Review of minibinder variants against a bacterial toxin

The binder covers a surface of this bacterial toxin made of strands, the loops beside them and flanking helices. The strands and loops offer a mix of nonpolar and polar side chains, while the helices present several lysines and arginines. The binder is a helical miniprotein of 81 residues. Every structure and change in binding described here is predicted, not measured.

Target sequence: MLDFEEVINADFECSEEKNDWLKRTRRLSFEGAVRHIRQREILDADDHPNQERYPGQVMIVVNIENYAHLVPAVKTGSGYFLKTVIPSRKATRDYLR

Starting binder: MSKEEKLKELFEENIKEMEEELEKFPEKYLEEFQEIAEEYEKKGKYDSFGFMEELIWAFIANDEILEKAADRLERLEEVAD

Modelled complex:
């Protein structure tokens, strides 16, 4: 399990093209997800249990408007590169009920 | 139809549809998908949500496949409502 304080204070990078897609398609954004992480709305953060196969791969779970979202990411030298933001009903049930 | 039968159908549909989508990609991605599917089949619980989340983990490095897995997870949530 990752250290939440480290994640809350990390640097975050993302694809601008992907961010535009998120805004159009899911009405989400990486800056919105980061804002909630900074505000300690983080519900979980874990690295993949098989780091030999999936090095640097992590999953951040964040509360956005009372709904849990998955934020798959890859560790960088100074933080995380965010891949996407996915609303999850299962995570909402598991973390917010 | 029982809850277990519905979950099994959904799980099997996810496998079928993902295999079809992965045919368009290098074979190594289909092989990795089948490894993960086999692990979840052995569990016998038809955990489609856990399965799709594991696929998101596995394909973080491939943007196109990652989003196909994410799209399947979103559809699962719509059907499960």
């Amino acid at each position: 399990m990752l250290d939440f304080e480290e994640v809350i204070n990390a640097d975050f990078e993302c694809s601008e093209e992907k961010n535009d897609w998120l805004k159009r398609t899911r009405r989400l954004s990486f800056e919105g997800a980061v804002r909630h992480i900074r505000q300690r709305e983080i519900l979980d953060a874990d690295d993949h249990p098989n780091q030999e196969r999936y090095p640097g791969q992590v999953m951040i779970v964040v509360n956005i408007e009372n709904y849990a979202h998955l934020v798959p990411a890859v560790k960088t030298g100074s933080g995380y590169f965010l891949k996407t933001v996915i609303p999850s009903r299962k995570a909402t049930r598991d973390y917010l009920r | 139809m029982s809850k277990e039968e519905k979950l099994k159908e959904l799980f099997e549909e996810n496998i079928k549809e993902m295999e079809e989508e992965l045919e368009k990609f290098p074979e190594k991605y289909l092989e990795e998908f089948q490894e993960i599917a086999e692990e979840y089949e052995k569990k016998g619980k038809y955990d489609s949500f856990g399965f799709m989340e594991e696929l998101i983990w596995a394909f973080i490095a491939n943007d196109e496949i990652l989003e196909k897995a994410a799209d399947r997870l979103e559809r699962l949530e719509e059907v499960a409502d």

Each variant is made from, and compared with, the incumbent, the best design so far. Mutations are always in the binder.

1. The variant has methionine in place of Ile56, threonine in place of Trp57 and valine in place of Asp63. On the target, Ile56 touches Pro72 and Ile86, Trp57 lies against Asp47, His48, Gln57, Val58 and Met59, and Asp63 pairs with Lys83. Bearing these mutations, the binder is predicted to bind much less strongly. No reliable pose emerges. Threonine probably cannot cover the surface that tryptophan does, though all three changes may contribute.

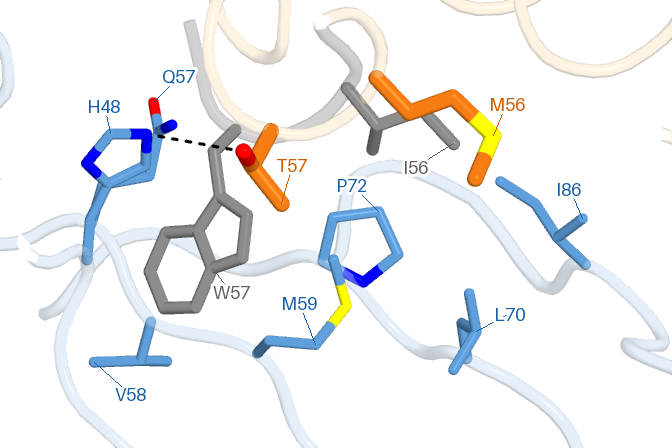
Threonine in place of Trp57 and methionine in place of Ile56, with old side chains gray, new ones orange and target residues, including His48, Met59 and Pro72, blue. These views use one predicted model apiece and draw its polar contacts as dashes; the text follows the consensus of the predictions, so the two can differ.

2. Lysine goes in place of Glu67 and threonine in place of Glu77. Glu67 forms salt bridges with target Lys18 and Arg26, touches Trp21 and hydrogen-bonds to Thr84; Glu77 meets target Ser88 and the Arg89 backbone. The predicted effect on binding, judged against the incumbent, is a reduction. The new contacts are uncertain, but lysine would bring positive charge to an already positive patch.

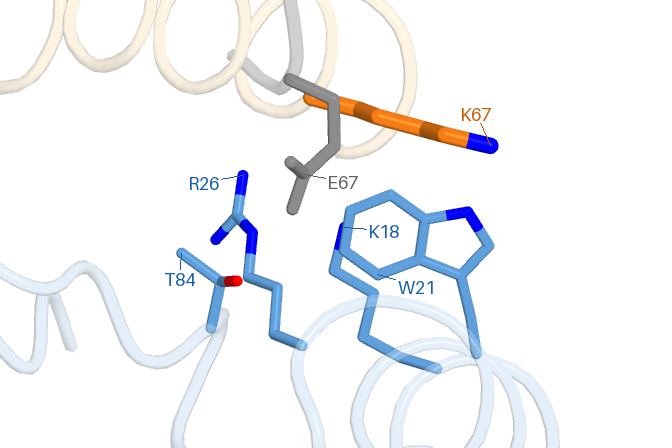
Lysine in place of Glu67, with target Lys18, Trp21, Arg26 and Thr84.

3. This variant has leucine in place of Gln34, lysine in place of Glu53 and glutamate in place of Ala58. Gln34 has no steady target contact, Glu53 grazes target Leu70 and Lys90, and Ala58 rests on target Tyr54. For this variant, the computed strength of binding persists at about the same level, and the incumbent stays. Lys53 meets target Met59, and Glu58 bonds with target Arg53 and Tyr54, but binder Ile56 leaves target Ile86. Gains and losses may cancel.

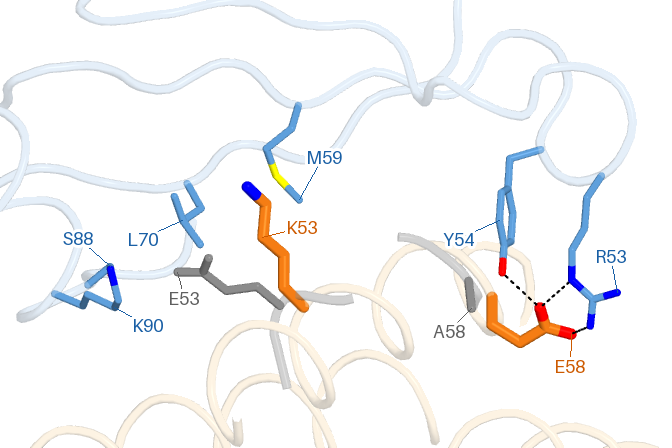
Glutamate in place of Ala58 and lysine in place of Glu53, with target Arg53, Tyr54, Met59 and Lys90.

4. Glutamine goes in place of both Ile60 and Ala70. Ile60 sits against target Gln57, Pro72 and Lys83, and Ala70 against target Ile86. These mutations, applied to the incumbent, yield a looser binder in the prediction. The pose is unresolved; polar amides may suit these largely nonpolar contacts poorly.

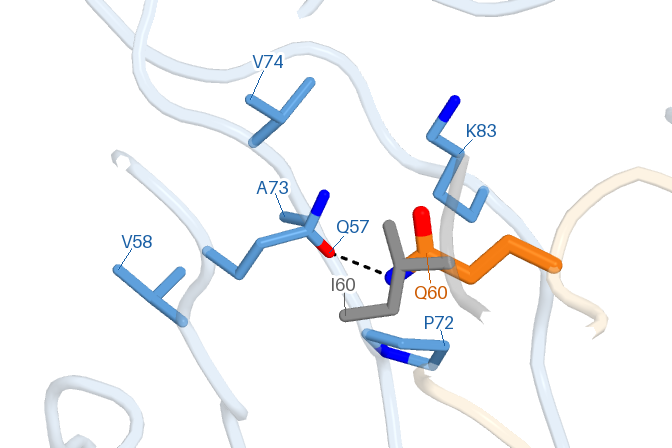
Glutamine in place of Ile60, with target Gln57, Pro72, Val74 and Lys83.

5. The mutations are threonine in place of Glu35, isoleucine in place of Trp57 and tryptophan in place of Ile60. Glu35 pairs with target Arg53, while the other two lie on the target's strands. Once these are in the sequence, affinity is expected to be far lower. There is no dependable pose, but the exchange keeps both strand contacts hydrophobic, suggesting that shape matters too.

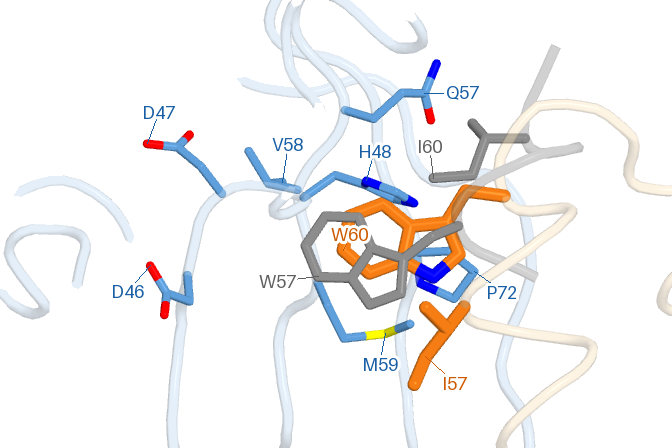
Tryptophan in place of Ile60 and isoleucine in place of Trp57, with target His48, Gln57, Met59 and Pro72.

6. Tyrosine goes in place of Gly44, glutamate in place of Lys45 and lysine in place of Glu54. The first two are loop residues without steady target contact; Glu54 hydrogen-bonds to target His48. Bearing these mutations, the binder is modelled as binding much less strongly. It cannot be placed with confidence. Losing the carboxylate is one plausible cause, and losing a flexible loop glycine is another.

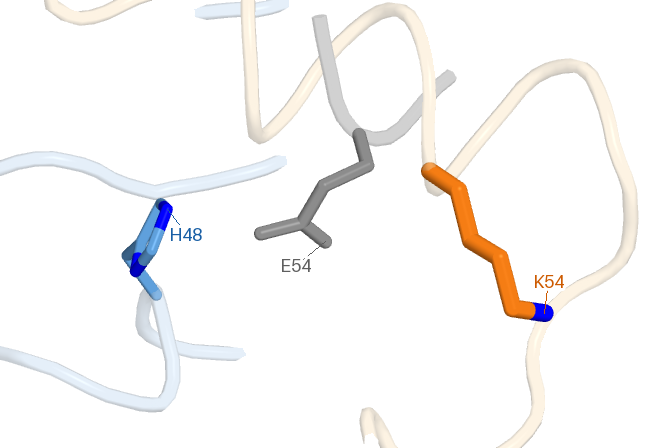
Lysine in place of Glu54, with target His48.

7. The variant has asparagine in place of Trp57, which spans the target patch around His48 and Met59, and isoleucine in place of Glu77, which bonds to the backbone of target Arg89. The computed effect on binding is a large reduction. No clear pose results. Asparagine lacks the broad ring and isoleucine's side chain cannot hydrogen-bond, so two separate contacts probably suffer.

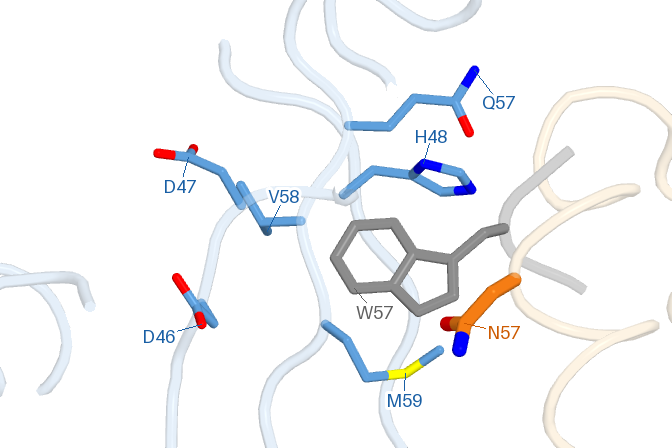
Asparagine in place of Trp57, with target Asp47, His48, Gln57, Val58 and Met59.

8. Leucine goes in place of Asn14, which has no regular target partner, and lysine in place of Glu54, the partner of target His48. For this variant, the predicted strength of binding shrinks. Its contacts are uncertain, but a loss with the binder's loop left intact points toward the change at position 54.

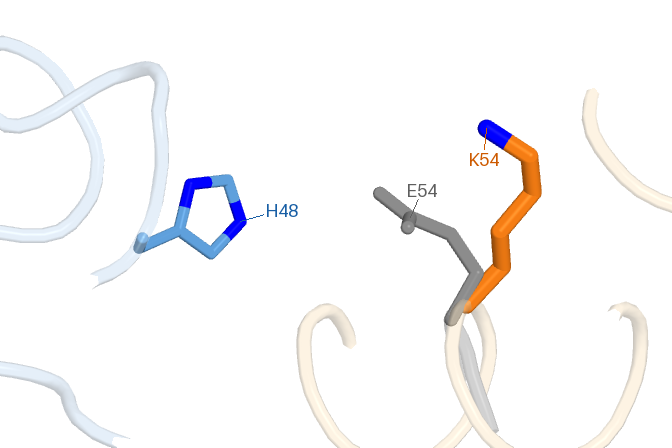
Lysine in place of Glu54, shown with target His48.

9. The variant has glutamate in place of Lys6, lysine in place of Glu53 and tyrosine in place of Asp81. Lys6 has no steady target contact, Glu53 grazes target Leu70 and Lys90, and the terminal Asp81 pairs with target Arg89. Applied together, these yield a binder predicted to be tighter, and it becomes the incumbent. Tyr81 lies against target Lys90 and bonds through its backbone to Arg89 and Arg93. Lys53 brushes target Met59, and binder Trp57 gains contacts with target Pro49 and the Val58 backbone. These may help, but no single mutation can be credited.

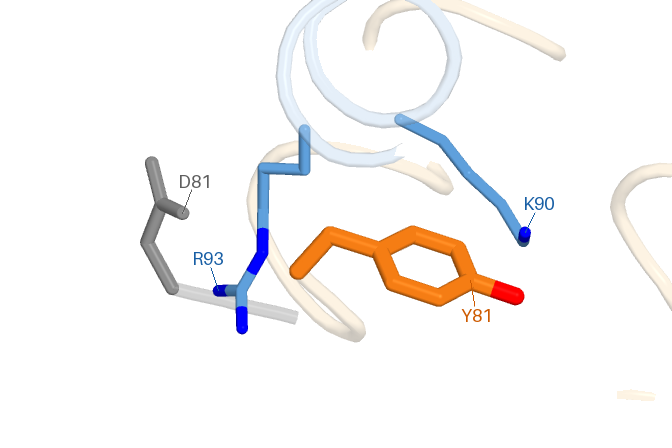
Tyrosine in place of Asp81, with target Lys90 and Arg93 and the old binder laid onto the new pose.

10. Tyrosine goes in place of Glu41, glutamate in place of Ala58 and aspartate in place of Tyr81. Glu41 has no lasting target contact, Ala58 touches target Tyr54, and Tyr81 meets target Arg89, Lys90 and Arg93. Once these are in the sequence, computed affinity is far lower. Glu58 pairs with target Arg53, and Asp81 with target Arg89 and Arg93. However, binder Glu32 leaves target Tyr54 and binder Trp57 loses its bond to target Val58, which may outweigh the new salt bridges.

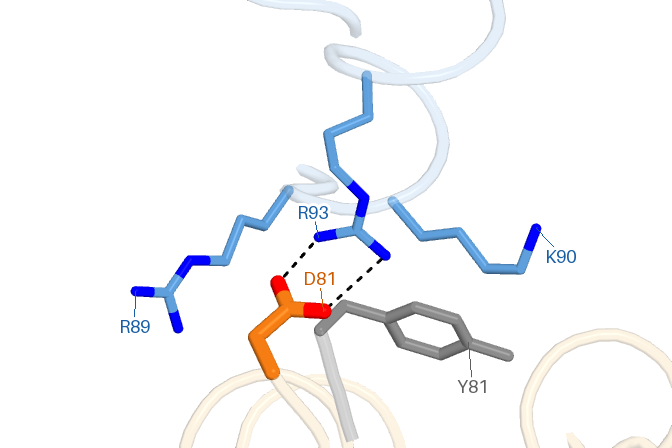
Aspartate in place of Tyr81, with target Arg89, Lys90 and Arg93.

11. The variant has valine in place of Glu54, which touches target His48, and isoleucine in place of Glu67, which bridges target Lys18 and Arg26. Bearing both, the binder is expected to bind much less strongly. No trustworthy pose is found. The likely cost is the removal of carboxylates that complement polar and basic target residues.

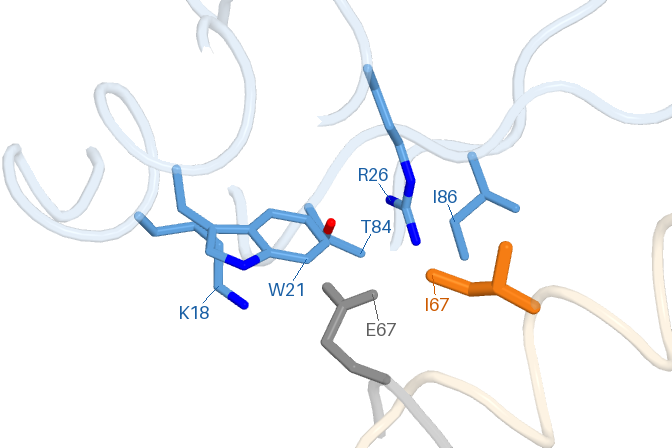
Isoleucine in place of Glu67, laid onto the earlier design's pose, with target Lys18, Trp21, Arg26 and Thr84.

12. Leucine goes in place of both Ile36 and Ala58, and tyrosine in place of Ile60. Ile36 grazes target Tyr54, Ala58 rests on it, and Ile60 fits among target Gln57, Pro72, Ala73, Val74 and Lys83. The predicted effect on binding is a large reduction. The pose is uncertain; larger side chains at binder positions 58 and 60 may crowd the interface.

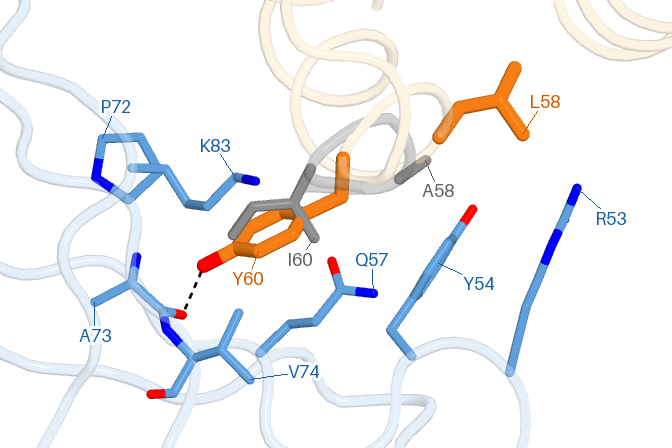
Tyrosine in place of Ile60 and leucine in place of Ala58, with target Tyr54, Gln57, Pro72 and Lys83.

13. The variant has leucine in place of both Phe49, which lies against target Lys90, and Ala58, which touches target Tyr54. For this variant, the modelled strength of binding shrinks. Leu49 reaches target Leu70, Lys90 and Ala91, but Leu58 only skims target Tyr54, and binder Glu32 and Leu66 lose packing against target Tyr54 and Lys83 respectively. Leucine may fit poorly at position 58, although size alone cannot be the reason, since variant 3 tolerates glutamate.

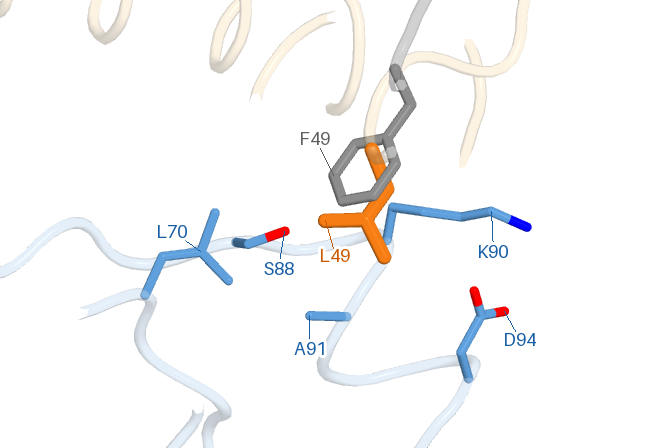
Leucine in place of Phe49, with target Leu70, Lys90 and Ala91.

14. Isoleucine goes in place of Phe49 and aspartate in place of Tyr81. Both aromatic residues lie against target Lys90. These mutations, applied to the incumbent, yield a binder predicted to be much tighter, and both are carried forward. Ile49 scarcely touches target Lys90, while Asp81 forms salt bridges with target Arg89 and Arg93. Binder Glu39 now pairs with target Arg53, and binder Glu54 takes over from Glu32 at target Tyr54. Better seating may explain the gain. Asp81 also appears in variant 10, so it is no guarantee of improvement.

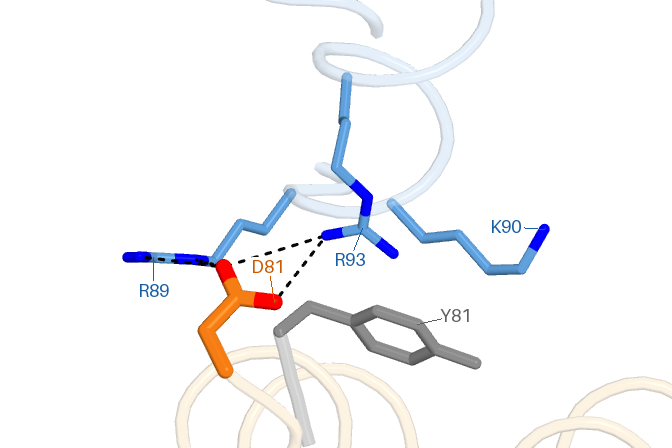
Aspartate in place of Tyr81, shown with target Arg89, Lys90 and Arg93.

15. The variant has aspartate in place of Glu67 and lysine in place of Glu77. Glu67 bridges target Lys18 and Arg26; Glu77 hydrogen-bonds to target Ser88 and the backbone of Arg89 and Lys90. Once both are in the sequence, affinity is predicted to be far lower. No pose is secure. Aspartate may be too short despite keeping the charge, and lysine cannot accept the hydrogen bonds that glutamate does.

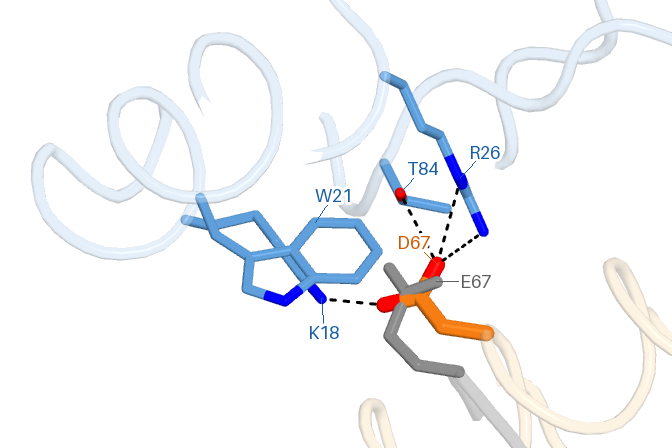
Aspartate in place of Glu67, with target Lys18, Trp21, Arg26 and Thr84.

16. Aspartate goes in place of Pro26, a loop residue with no steady target contact, and glutamate in place of Asp71, which pairs with target Arg26. Bearing these, the binder has about the same predicted strength, and the incumbent stays. Neither new residue holds a target contact, so that salt bridge appears dispensable, perhaps because binder Glu67 also engages the arginine.

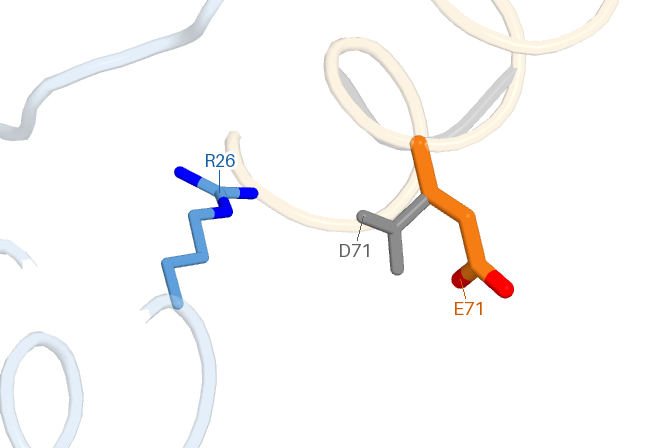
Glutamate in place of Asp71, with target Arg26.

17. The variant has arginine in place of Glu74, which brushes target Pro87, and glutamine in place of Glu77, which bonds to target Ser88, Arg89 and Lys90. The computed effect on binding, judged against the incumbent, is a large reduction. The new contacts cannot be assigned. Both mutations make the binder's last helix less negative, which probably suits the basic surface opposite poorly.

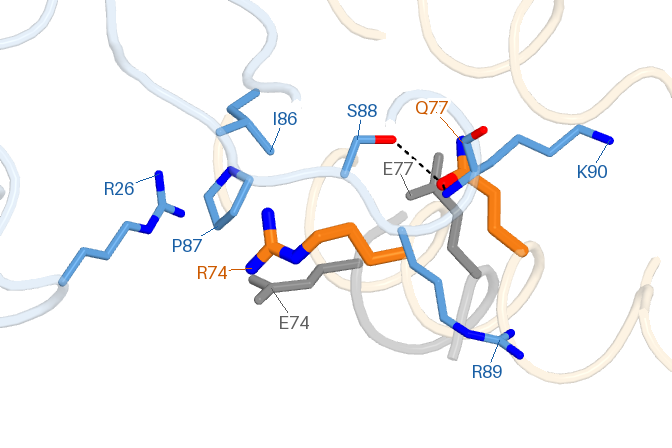
Glutamine in place of Glu77 and arginine in place of Glu74, with target Arg26, Pro87, Ser88, Arg89 and Lys90.

18. Lysine goes in place of both Glu6, which has no lasting target contact, and Glu54, which hydrogen-bonds to target His48 and Tyr54. For this variant, the predicted strength of binding shrinks sharply. Neither lysine finds a steady partner, binder Glu39 loses target Arg53, and binder Trp57 loses its packing on target Tyr54 and its bond to Gln57. Position 54 is the likelier cause, though the added positive charge at position 6 may contribute.

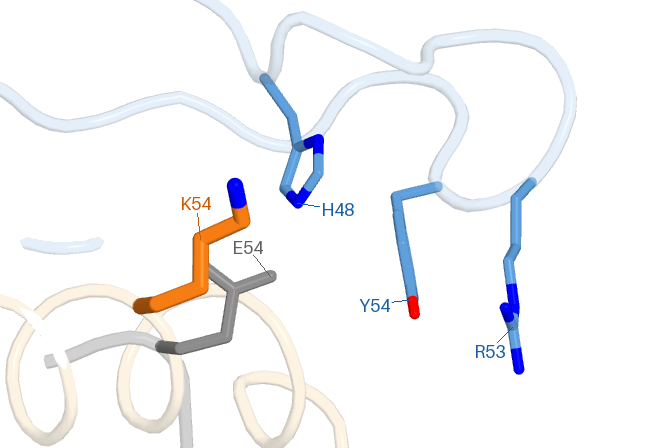
Lysine in place of Glu54, with target His48, Arg53 and Tyr54.

19. The variant has lysine in place of Gly50, aspartate in place of Ala61 and methionine in place of Arg72. None of the original residues touches the target consistently. Applied together, these yield a far looser binder in the prediction. The new residues also lack steady contacts, yet binder Glu54 loses its hydrogen bonds to target His48 and Tyr54, and binder Glu39 its bridge to target Arg53. The binder may shift, but the contacts do not show why.

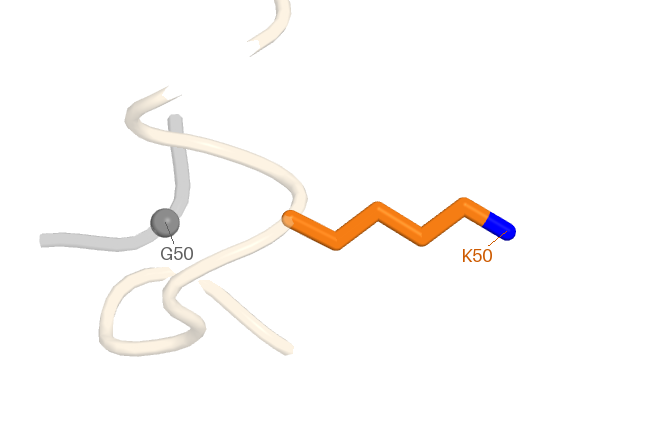
Lysine in place of Gly50, with the old binder laid onto the new pose and no target residue close enough to draw.

The best design is variant 14, predicted to bind far more strongly than the start and with a confidently modelled interface. It carries glutamate in place of Lys6, isoleucine in place of Phe49 and lysine in place of Glu53; position 81 is back to aspartate.

Final binder: MSKEEELKELFEENIKEMEEELEKFPEKYLEEFQEIAEEYEKKGKYDSIGFMKELIWAFIANDEILEKAADRLERLEEVAD

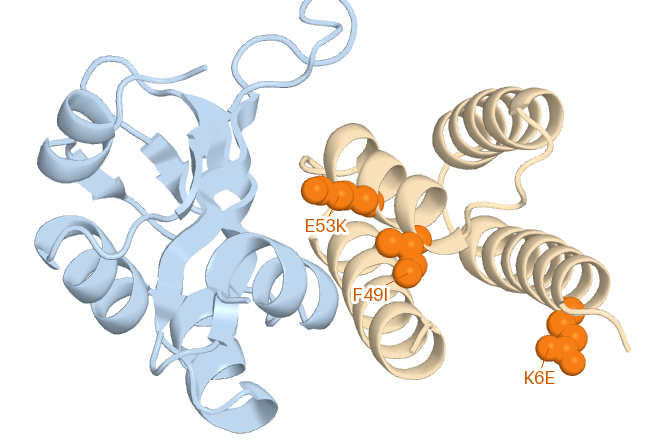
The whole final complex, with the target pale blue, the binder pale orange and side chains that differ from the start as orange spheres.

The predictions favor a closely fitted hydrophobic centre surrounded by acidic side chains. Because every variant combines mutations, the preference at each position is an inference. At the centre, they favor binder Trp57 across target His48 and Gln57 to Met59, with binder Ile56 and Ile60 against target Pro72. Alanine suffices at binder positions 58 and 70, and the best design has isoleucine at 49, although it makes little contact.

Around that centre, they favor binder Glu54 at target His48 and Tyr54, binder Glu67 at target Lys18 and Arg26, and binder Glu77 at target Ser88 and the adjoining backbone. Binder Glu39, Asp63 and Asp81 add salt bridges to target Arg53, Lys83, and Arg89 with Arg93, respectively. The predictions argue against smaller residues at binder position 57, polar or aromatic ones at 60, leucine at 58, and replacing glutamate at 54, 67 or 77. An extra salt bridge alone is no assurance of tighter predicted binding.